Minibinder mutations against a bacterial DUF4325 domain-containing protein

This site posed a problem of mixed chemistry. Its loops and helices placed hydrophobic side chains, which suit burial, beside polar and charged groups that need partners once they lose water.

Target sequence: MSYTIDLELYRTKGAKIFTGRDRGREVRIACKIDSVAEQYDKIDIIIPSDLFSINPSFFEELFINVVKKYKEDKFYEKFNFMNKGEYPYEKPLKEAIKRILRENTALD

Starting binder, 69 residues: NPALEFTPEAVNQVSDAVEDGKLKRLAEKPYFTDAFFRRLIRFYRENGDPDFAAKVALARRAVFRRRAQ

Backbone model:
Amino acid sequence: MSYTIDLELYRTKGAKIFTGRDRGREVRIACKIDSVAEQYDKIDIIIPSDLFSINPSFFEELFINVVKKYKEDKFYEKFNFMNKGEYPYEKPLKEAIKRILRENTALD
Amino acid sequence: NPALEFTPEAVNQVSDAVEDGKLKRLAEKPYFTDAFFRRLIRFYRENGDPDFAAKVALARRAVFRRRAQ
């Protein structure tokens, strides 16, 4: 019914950031998010406490396939974010989703 | 405005610029100083991803050529 992906399991011990496209890709593969999303109606993403930042490029690579497949509305219906801390992850996540869907901006 | 606060937003902005090869453009703004980049490299080395710290260090050297002295 639901599946939990705890990002604490995928950060370097003691790290306070999630950054980089390479790291996002590694986590995507390690947590099997693409296949898990096909098997479960709900996926709970746990955002660890003690984060200083999460880079939009990290989220972009982590979620690239599921966002392309389900689009924004279905993605948010399917993925539930559980923030254990106070880092405002929503802003970098929204930016990542915009990048994946190639939302047109008049300014590049 | 030469002062830069070491905030999550500033760190993310610089990190994205490094990933996208746009650090030179960002470094033209007065508040993204060489001191900020050195602090960011140290921050990644100590608290994040030392491989990414090396990427930032390389990108910084490419943008600034040599220190402004």
């Amino acid at each position: 019914m639901s599946y939990t992906i705890d990002l604490e399991l995928y950060r370097t011990k003691g790290a306070k950031i999630f950054t980089g496209r390479d790291r996002g890709r590694e986590v995507r593969i390690a947590c099997k998010i693409d296949s898990v999303a096909e098997q479960y109606d709900k996926i709970d993403i746990i955002i660890p406490s003690d984060l200083f930042s999460i880079n939009p490029s990290f989220f972009e690579e982590l979620f690239i396939n599921v966002v392309k497949k389900y689009k924004e509305d279905k993605f948010y219906e399917k993925f539930n974010f559980m923030n254990k801390g106070e880092y405002p992850y929503e802003k970098p996540l929204k930016e990542a989703i915009k990048r994946i869907l190639r939302e047109n901006t008049a300014l590049d | 405005n030469p002062a830069l606060e070491f905030t999550p937003e500033a760190v993310n902005q610089v990190s994205d610029a490094v990933e996208d090869g746009k650090l030179k453009r960002l470094a033209e703004k007065p508040y993204f100083t060489d001191a900020f980049f050195r602090r960011l490299i140290r921050f990644y080395r100590e608290n994040g991803d030392p491989d990414f710290a090396a990427k930032v260090a390389l990108a910084r050297r490419a943008v600034f050529r040599r220190r402004a002295q």

All structures and outcomes here were computed predictions, not laboratory measurements. Each trial mutated the best design so far, called the baseline, and its mutations were carried forward only where stated.

Trial 1. P8K and G48V changed the binder's Pro8, which rested against target Phe52 from helix 1, and loop residue Gly48, which grazed target Thr12. The calculation disfavored the pair. No reliable pose emerged. Lysine may have suited the aromatic surface poorly, or valine may have strained the loop.

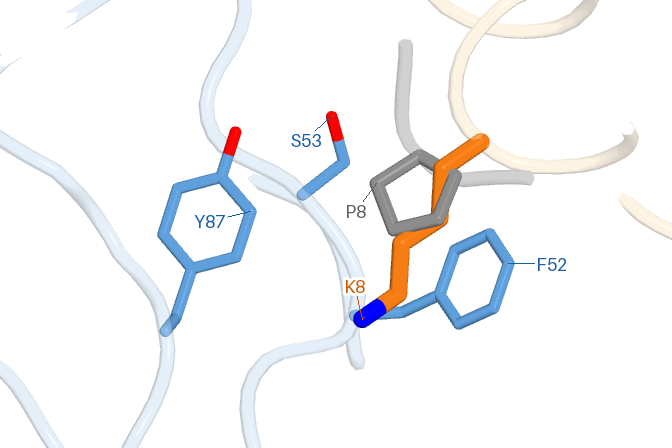
P8K near target Phe52, Ser53 and Tyr87, with the old side chain gray, the new one orange and target residues blue. Only one of the repeated predictions is pictured each time, with dashes for its possible hydrogen bonds; the text counts only contacts that most of the models share.

Trial 2. N12L replaced a helix 1 asparagine that touched target Pro56 and hydrogen-bonded to target Tyr87 and the Ile54 backbone. It was disfavored, and the binder's placement became uncertain. Leucine probably gave up those bonds without fitting well enough to compensate.

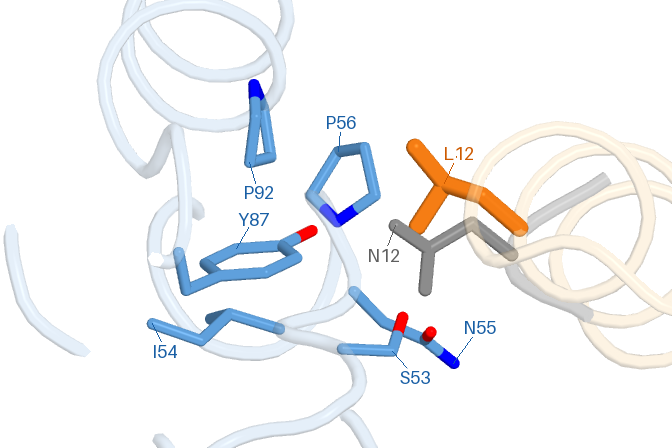
N12L among target Ile54, Asn55, Pro56 and Tyr87.

Trial 3. T7S altered a loop threonine that brushed target Phe52. D16N neutralized a helix 1 aspartate that met target Pro56, hydrogen-bonded to Asn55 and Ser57, and formed a salt bridge with Arg99. Together they were disfavored, leaving no dependable pose. The missing charge was a plausible cause, though not an isolated one.

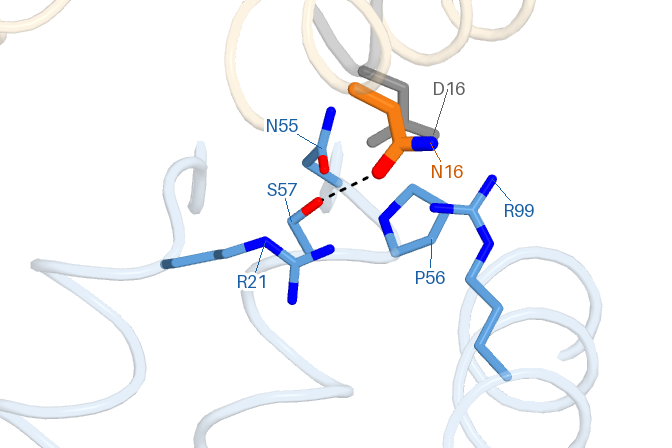
D16N beside target Asn55, Ser57 and Arg99.

Trial 4. D20N removed the charge from another helix 1 aspartate, the salt-bridge partner of target Arg21. The calculation was essentially indifferent, and the baseline stayed. Asparagine hydrogen-bonded to the same arginine, apparently an adequate substitute.

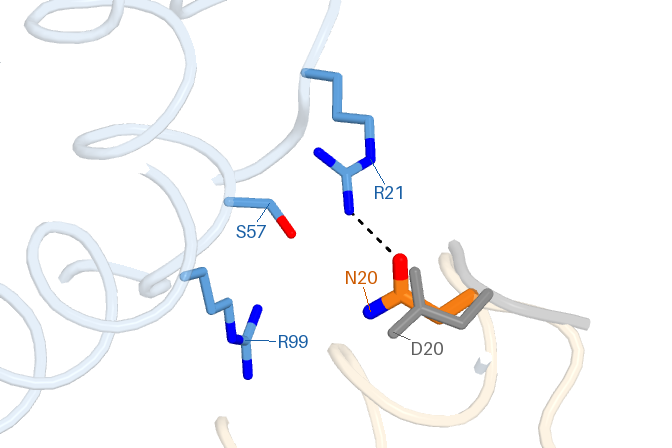
D20N with target Arg21, Ser57 and Arg99.

Trial 5. A3E changed a loop alanine with no steady target contact, while N12D put a charge in place of the amide bonded to target Ile54 and Tyr87. This variant was disfavored. Its pose was unresolved, possibly because aspartate cannot donate a hydrogen bond and is costly to bury.

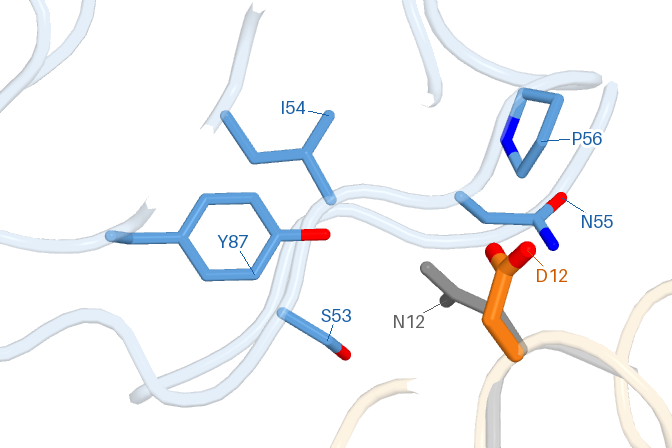
N12D, overlaid on the earlier pose, near target Ile54, Pro56 and Tyr87.

Trial 6. D16H acted alone on the aspartate linking target Asn55, Ser57 and Arg99. The calculation disfavored it and could not place the binder with confidence. A bulkier, mostly neutral ring probably could not reproduce the carboxylate's network.

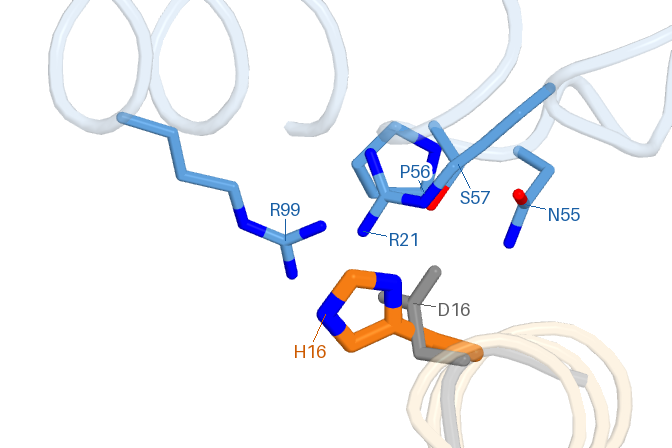
D16H, overlaid on the earlier pose, with target Asn55, Ser57 and Arg99.

Trial 7. E19F replaced a helix 1 glutamate that lay against target Gly20 and Arg21 and bonded to the latter's backbone. D49M replaced a loop aspartate with no steady contact. The pair was favored and became the baseline. Phe19 covered target Thr19 and Gly20, while Met49 reached target Thr12 and Ile17. Binder Asn47 gained contact with target Ala15, although binder Tyr44 lost its bond to target Thr19. Added nonpolar contact may have helped, through either mutation.

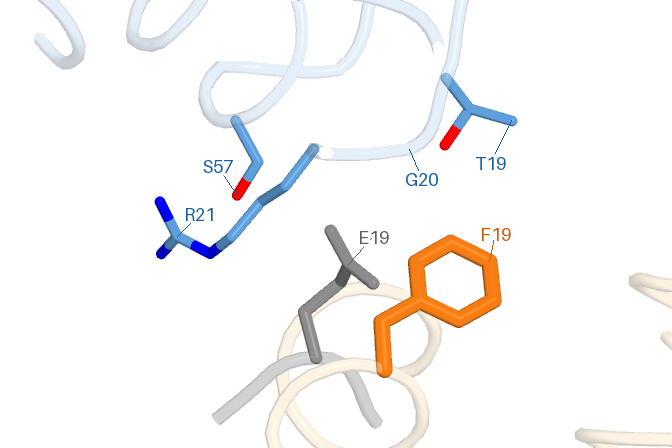
E19F beside target Thr19, Gly20 and Arg21.

Trial 8. N12S shortened the asparagine then contacting target Ser53, Ile54, Asn55 and Pro56, and F19E reversed the mutation next to target Thr19 and Gly20. Favored by the calculation, both were carried forward. Ser12 touched target Asn55, and Glu19 regained the Arg21 backbone bond despite nearby target Asp22. Binder Asp16 traded its bond to target Asn55 for one to the Ser57 backbone. The smaller serine may have let the helix settle, and Phe19 was evidently dispensable.

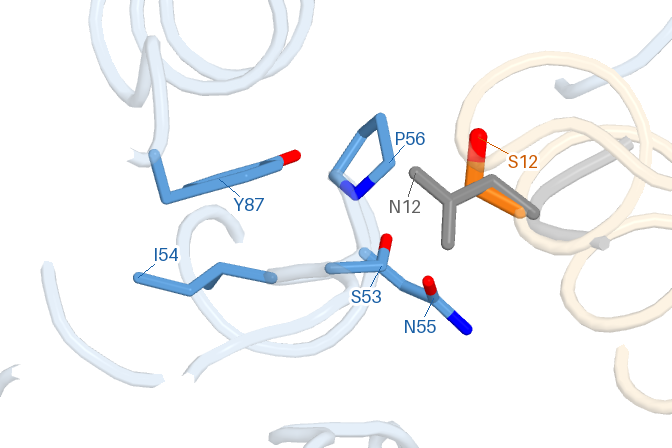
N12S among target Ser53, Ile54, Asn55 and Pro56.

Trial 9. E9D shortened a helix 1 glutamate that just reached target Lys91, and F43R replaced a helix 3 ring nestled against target Ile17 and Phe52. The combination was disfavored. Asp9 formed a salt bridge with Lys91, but Arg43 only skimmed the two hydrophobic residues, and binder Met49 left Ile17. The lost packing probably outweighed the new polar contacts.

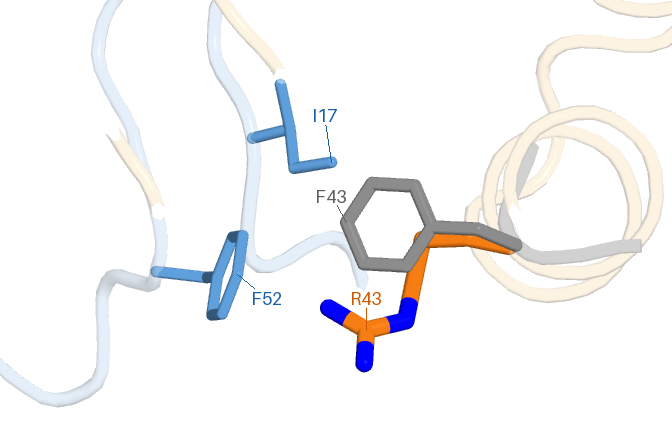
F43R facing target Ile17 and Phe52.

Trial 10. F32Q and M49G changed binder loop residues that lay against target Leu107 and Ile17, respectively. The calculation strongly disfavored them. No trustworthy pose remained, plausibly because two hydrophobic contacts were removed at once.

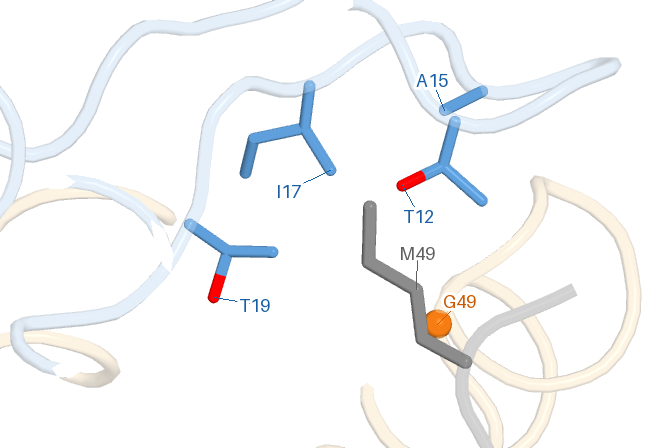
M49G near target Thr12, Ala15, Ile17 and Thr19.

Trial 11. A17Y enlarged a helix 1 alanine touching target Leu107, and D20Q replaced the salt-bridge partner of target Arg21. This pair was heavily disfavored. Tyr17 found no steady contact, Gln20 merely grazed target Arg21 and Arg99, and binder Ser12 and Asp16 lost contacts. Since Asn20 had been tolerated, tyrosine's bulk or glutamine's length seemed likelier causes than lost charge.

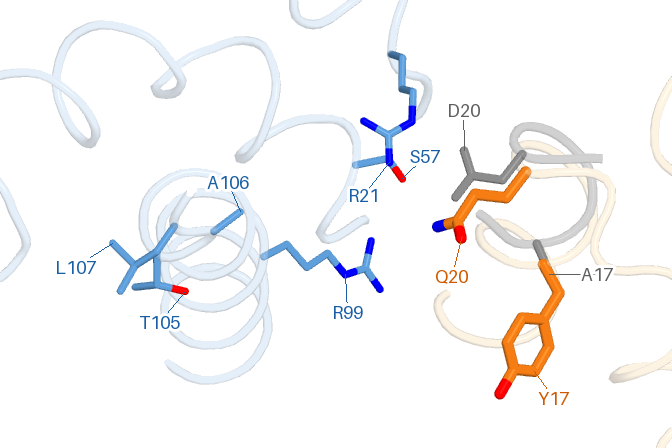
D20Q and A17Y near target Arg21, Arg99 and Leu107.

Trial 12. N47Q lengthened a helix 3 amide that touched target Ala15 and Ile17 and hydrogen-bonded to the Lys16 backbone. The calculation favored it, making it the baseline. Glutamine kept the same partners, so the contacts did not explain the gain, though its extra reach may have eased the geometry.

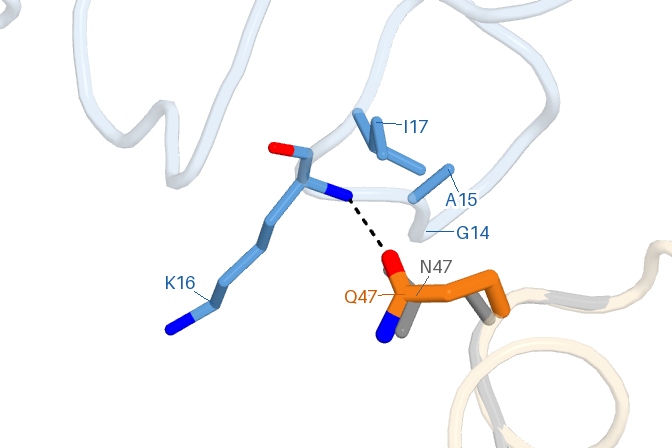
N47Q along target Ala15, Lys16 and Ile17.

Trial 13. E19R and D20T replaced both binder acids at target Arg21, one bonded to its backbone and the other to its side chain. They were strongly disfavored, with no convincing pose. Removing two negative charges and adding a positive one beside an arginine probably caused repulsion.

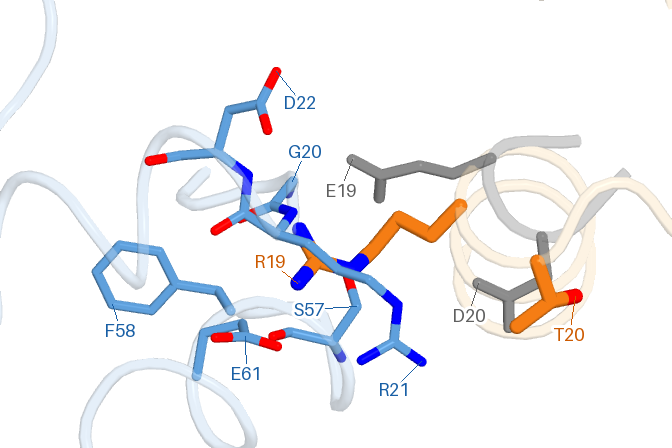
E19R and D20T, overlaid on the earlier pose, near target Gly20, Arg21 and Asp22.

Trial 14. V11L enlarged a helix 1 valine against target Phe52, and E19L removed the glutamate's bond to the target Arg21 backbone. The calculation disfavored this by a wide margin and gave no settled placement. Phenylalanine had been accommodated at position 19, so crowding by Leu11 was a plausible but unproven cause.

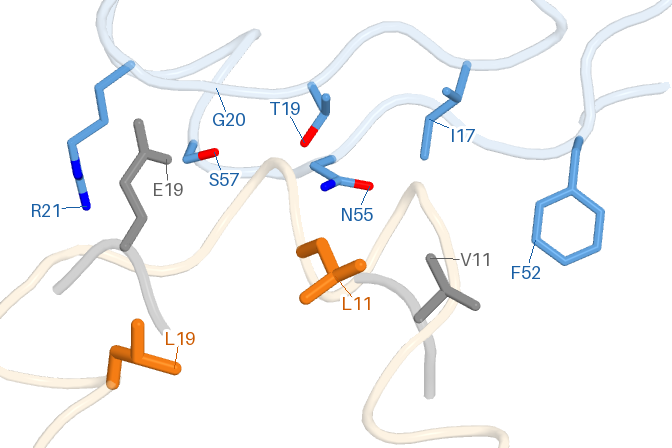
E19L and V11L, overlaid on the earlier pose, near target Gly20, Arg21 and Phe52.

Trial 15. P8V replaced the proline against target Phe52, and D20W replaced the aspartate paired with target Arg21. Sharply disfavored, the variant had no reliable pose. Valine may have disturbed the start of helix 1, or tryptophan may have been too large for its polar surroundings.

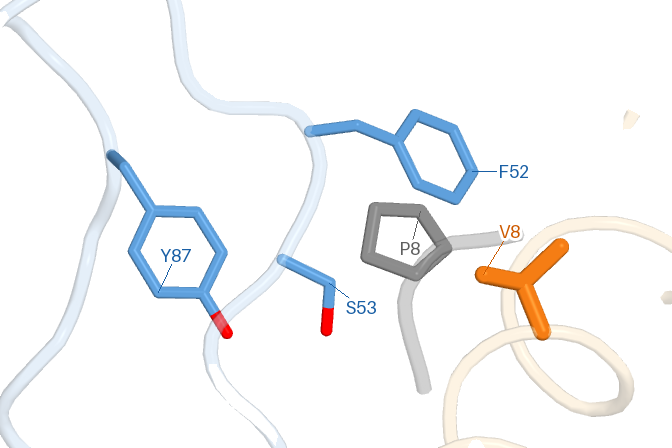
P8V near target Phe52, Ser53 and Tyr87.

Trial 16. Q47M removed the amide that lay along target Ala15 and Ile17 and bonded to the Lys16 backbone. This single mutation was strongly disfavored. Met47 touched target Lys16, Ile17 and Phe52, but bonded to Lys16 only through its own backbone. Binder Tyr44 lost a bond to target Thr19, and binder Met49 left target Thr12 and Thr19. The amide had probably kept this region aligned.

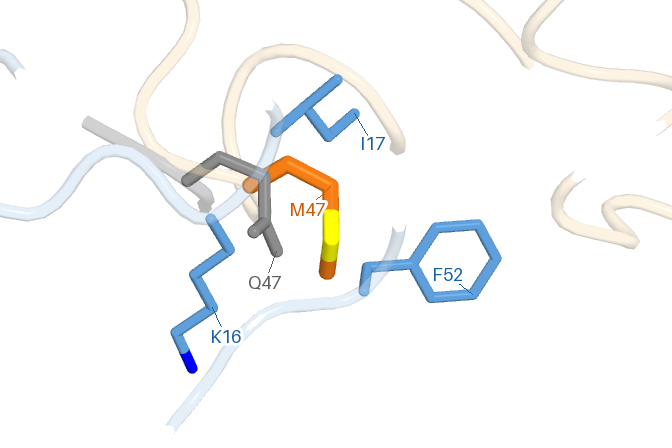
Q47M with target Lys16, Ile17 and Phe52, the old binder overlaid on the new pose.

Trial 17. L4A trimmed a loop leucine with no steady contact, and S12Y enlarged the serine then hydrogen-bonded to target Ser53 and Asn55. The calculation favored the pair, and both were kept. Ala4 stayed off the interface, while Tyr12 lay against target Asn55, Pro56 and Pro92. Binder Arg25 and Lys29 gained contacts with target Leu107. Aromatic rings pack well against proline, which may explain why tyrosine fitted where leucine had not, although its effect was not isolated.

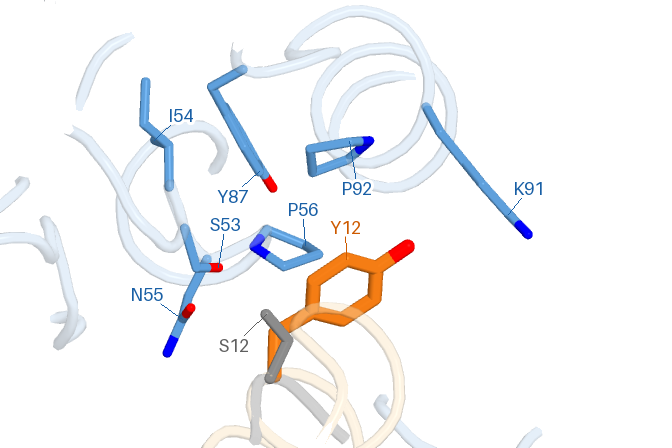
S12Y among target Asn55, Pro56 and Pro92.

The best design came from trial 17 and differed from the start by L4A, N12Y, N47Q and D49M. The calculation favored it greatly over the starting binder and predicted its interface confidently.

Final binder: NPAAEFTPEAVYQVSDAVEDGKLKRLAEKPYFTDAFFRRLIRFYREQGMPDFAAKVALARRAVFRRRAQ

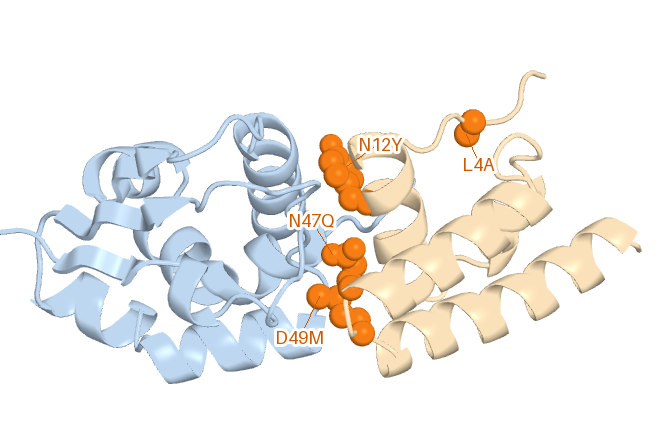
The final complex, with the target pale blue, the binder pale orange and side chains differing from the start as orange spheres.

Overall, the predictions favored hydrophobic cover for target Phe52 and Ile17, supplied by binder Phe6, Pro8, Val11, Phe43 and Met49. On helix 1, they favored aspartate at 16 for target Ser57 and Arg99, and tyrosine at 12 against the target's prolines. Near target Arg21, they favored keeping glutamate at 19 and a short acid or amide at 20. Position 47 was best served by glutamine, whose amide could reach the target Lys16 backbone. Binder Ala17, Arg25, Leu26 and Lys29 enclosed target Leu107 in the final model.

The clearest things to avoid, each disfavored alone, were histidine at 16, methionine at 47 and leucine at 12. Paired mutations argued less directly against positive charge at 8, 19 or 43, extra bulk at 11, 17 or 20, and stripping the hydrophobic side chains from 32 and 49.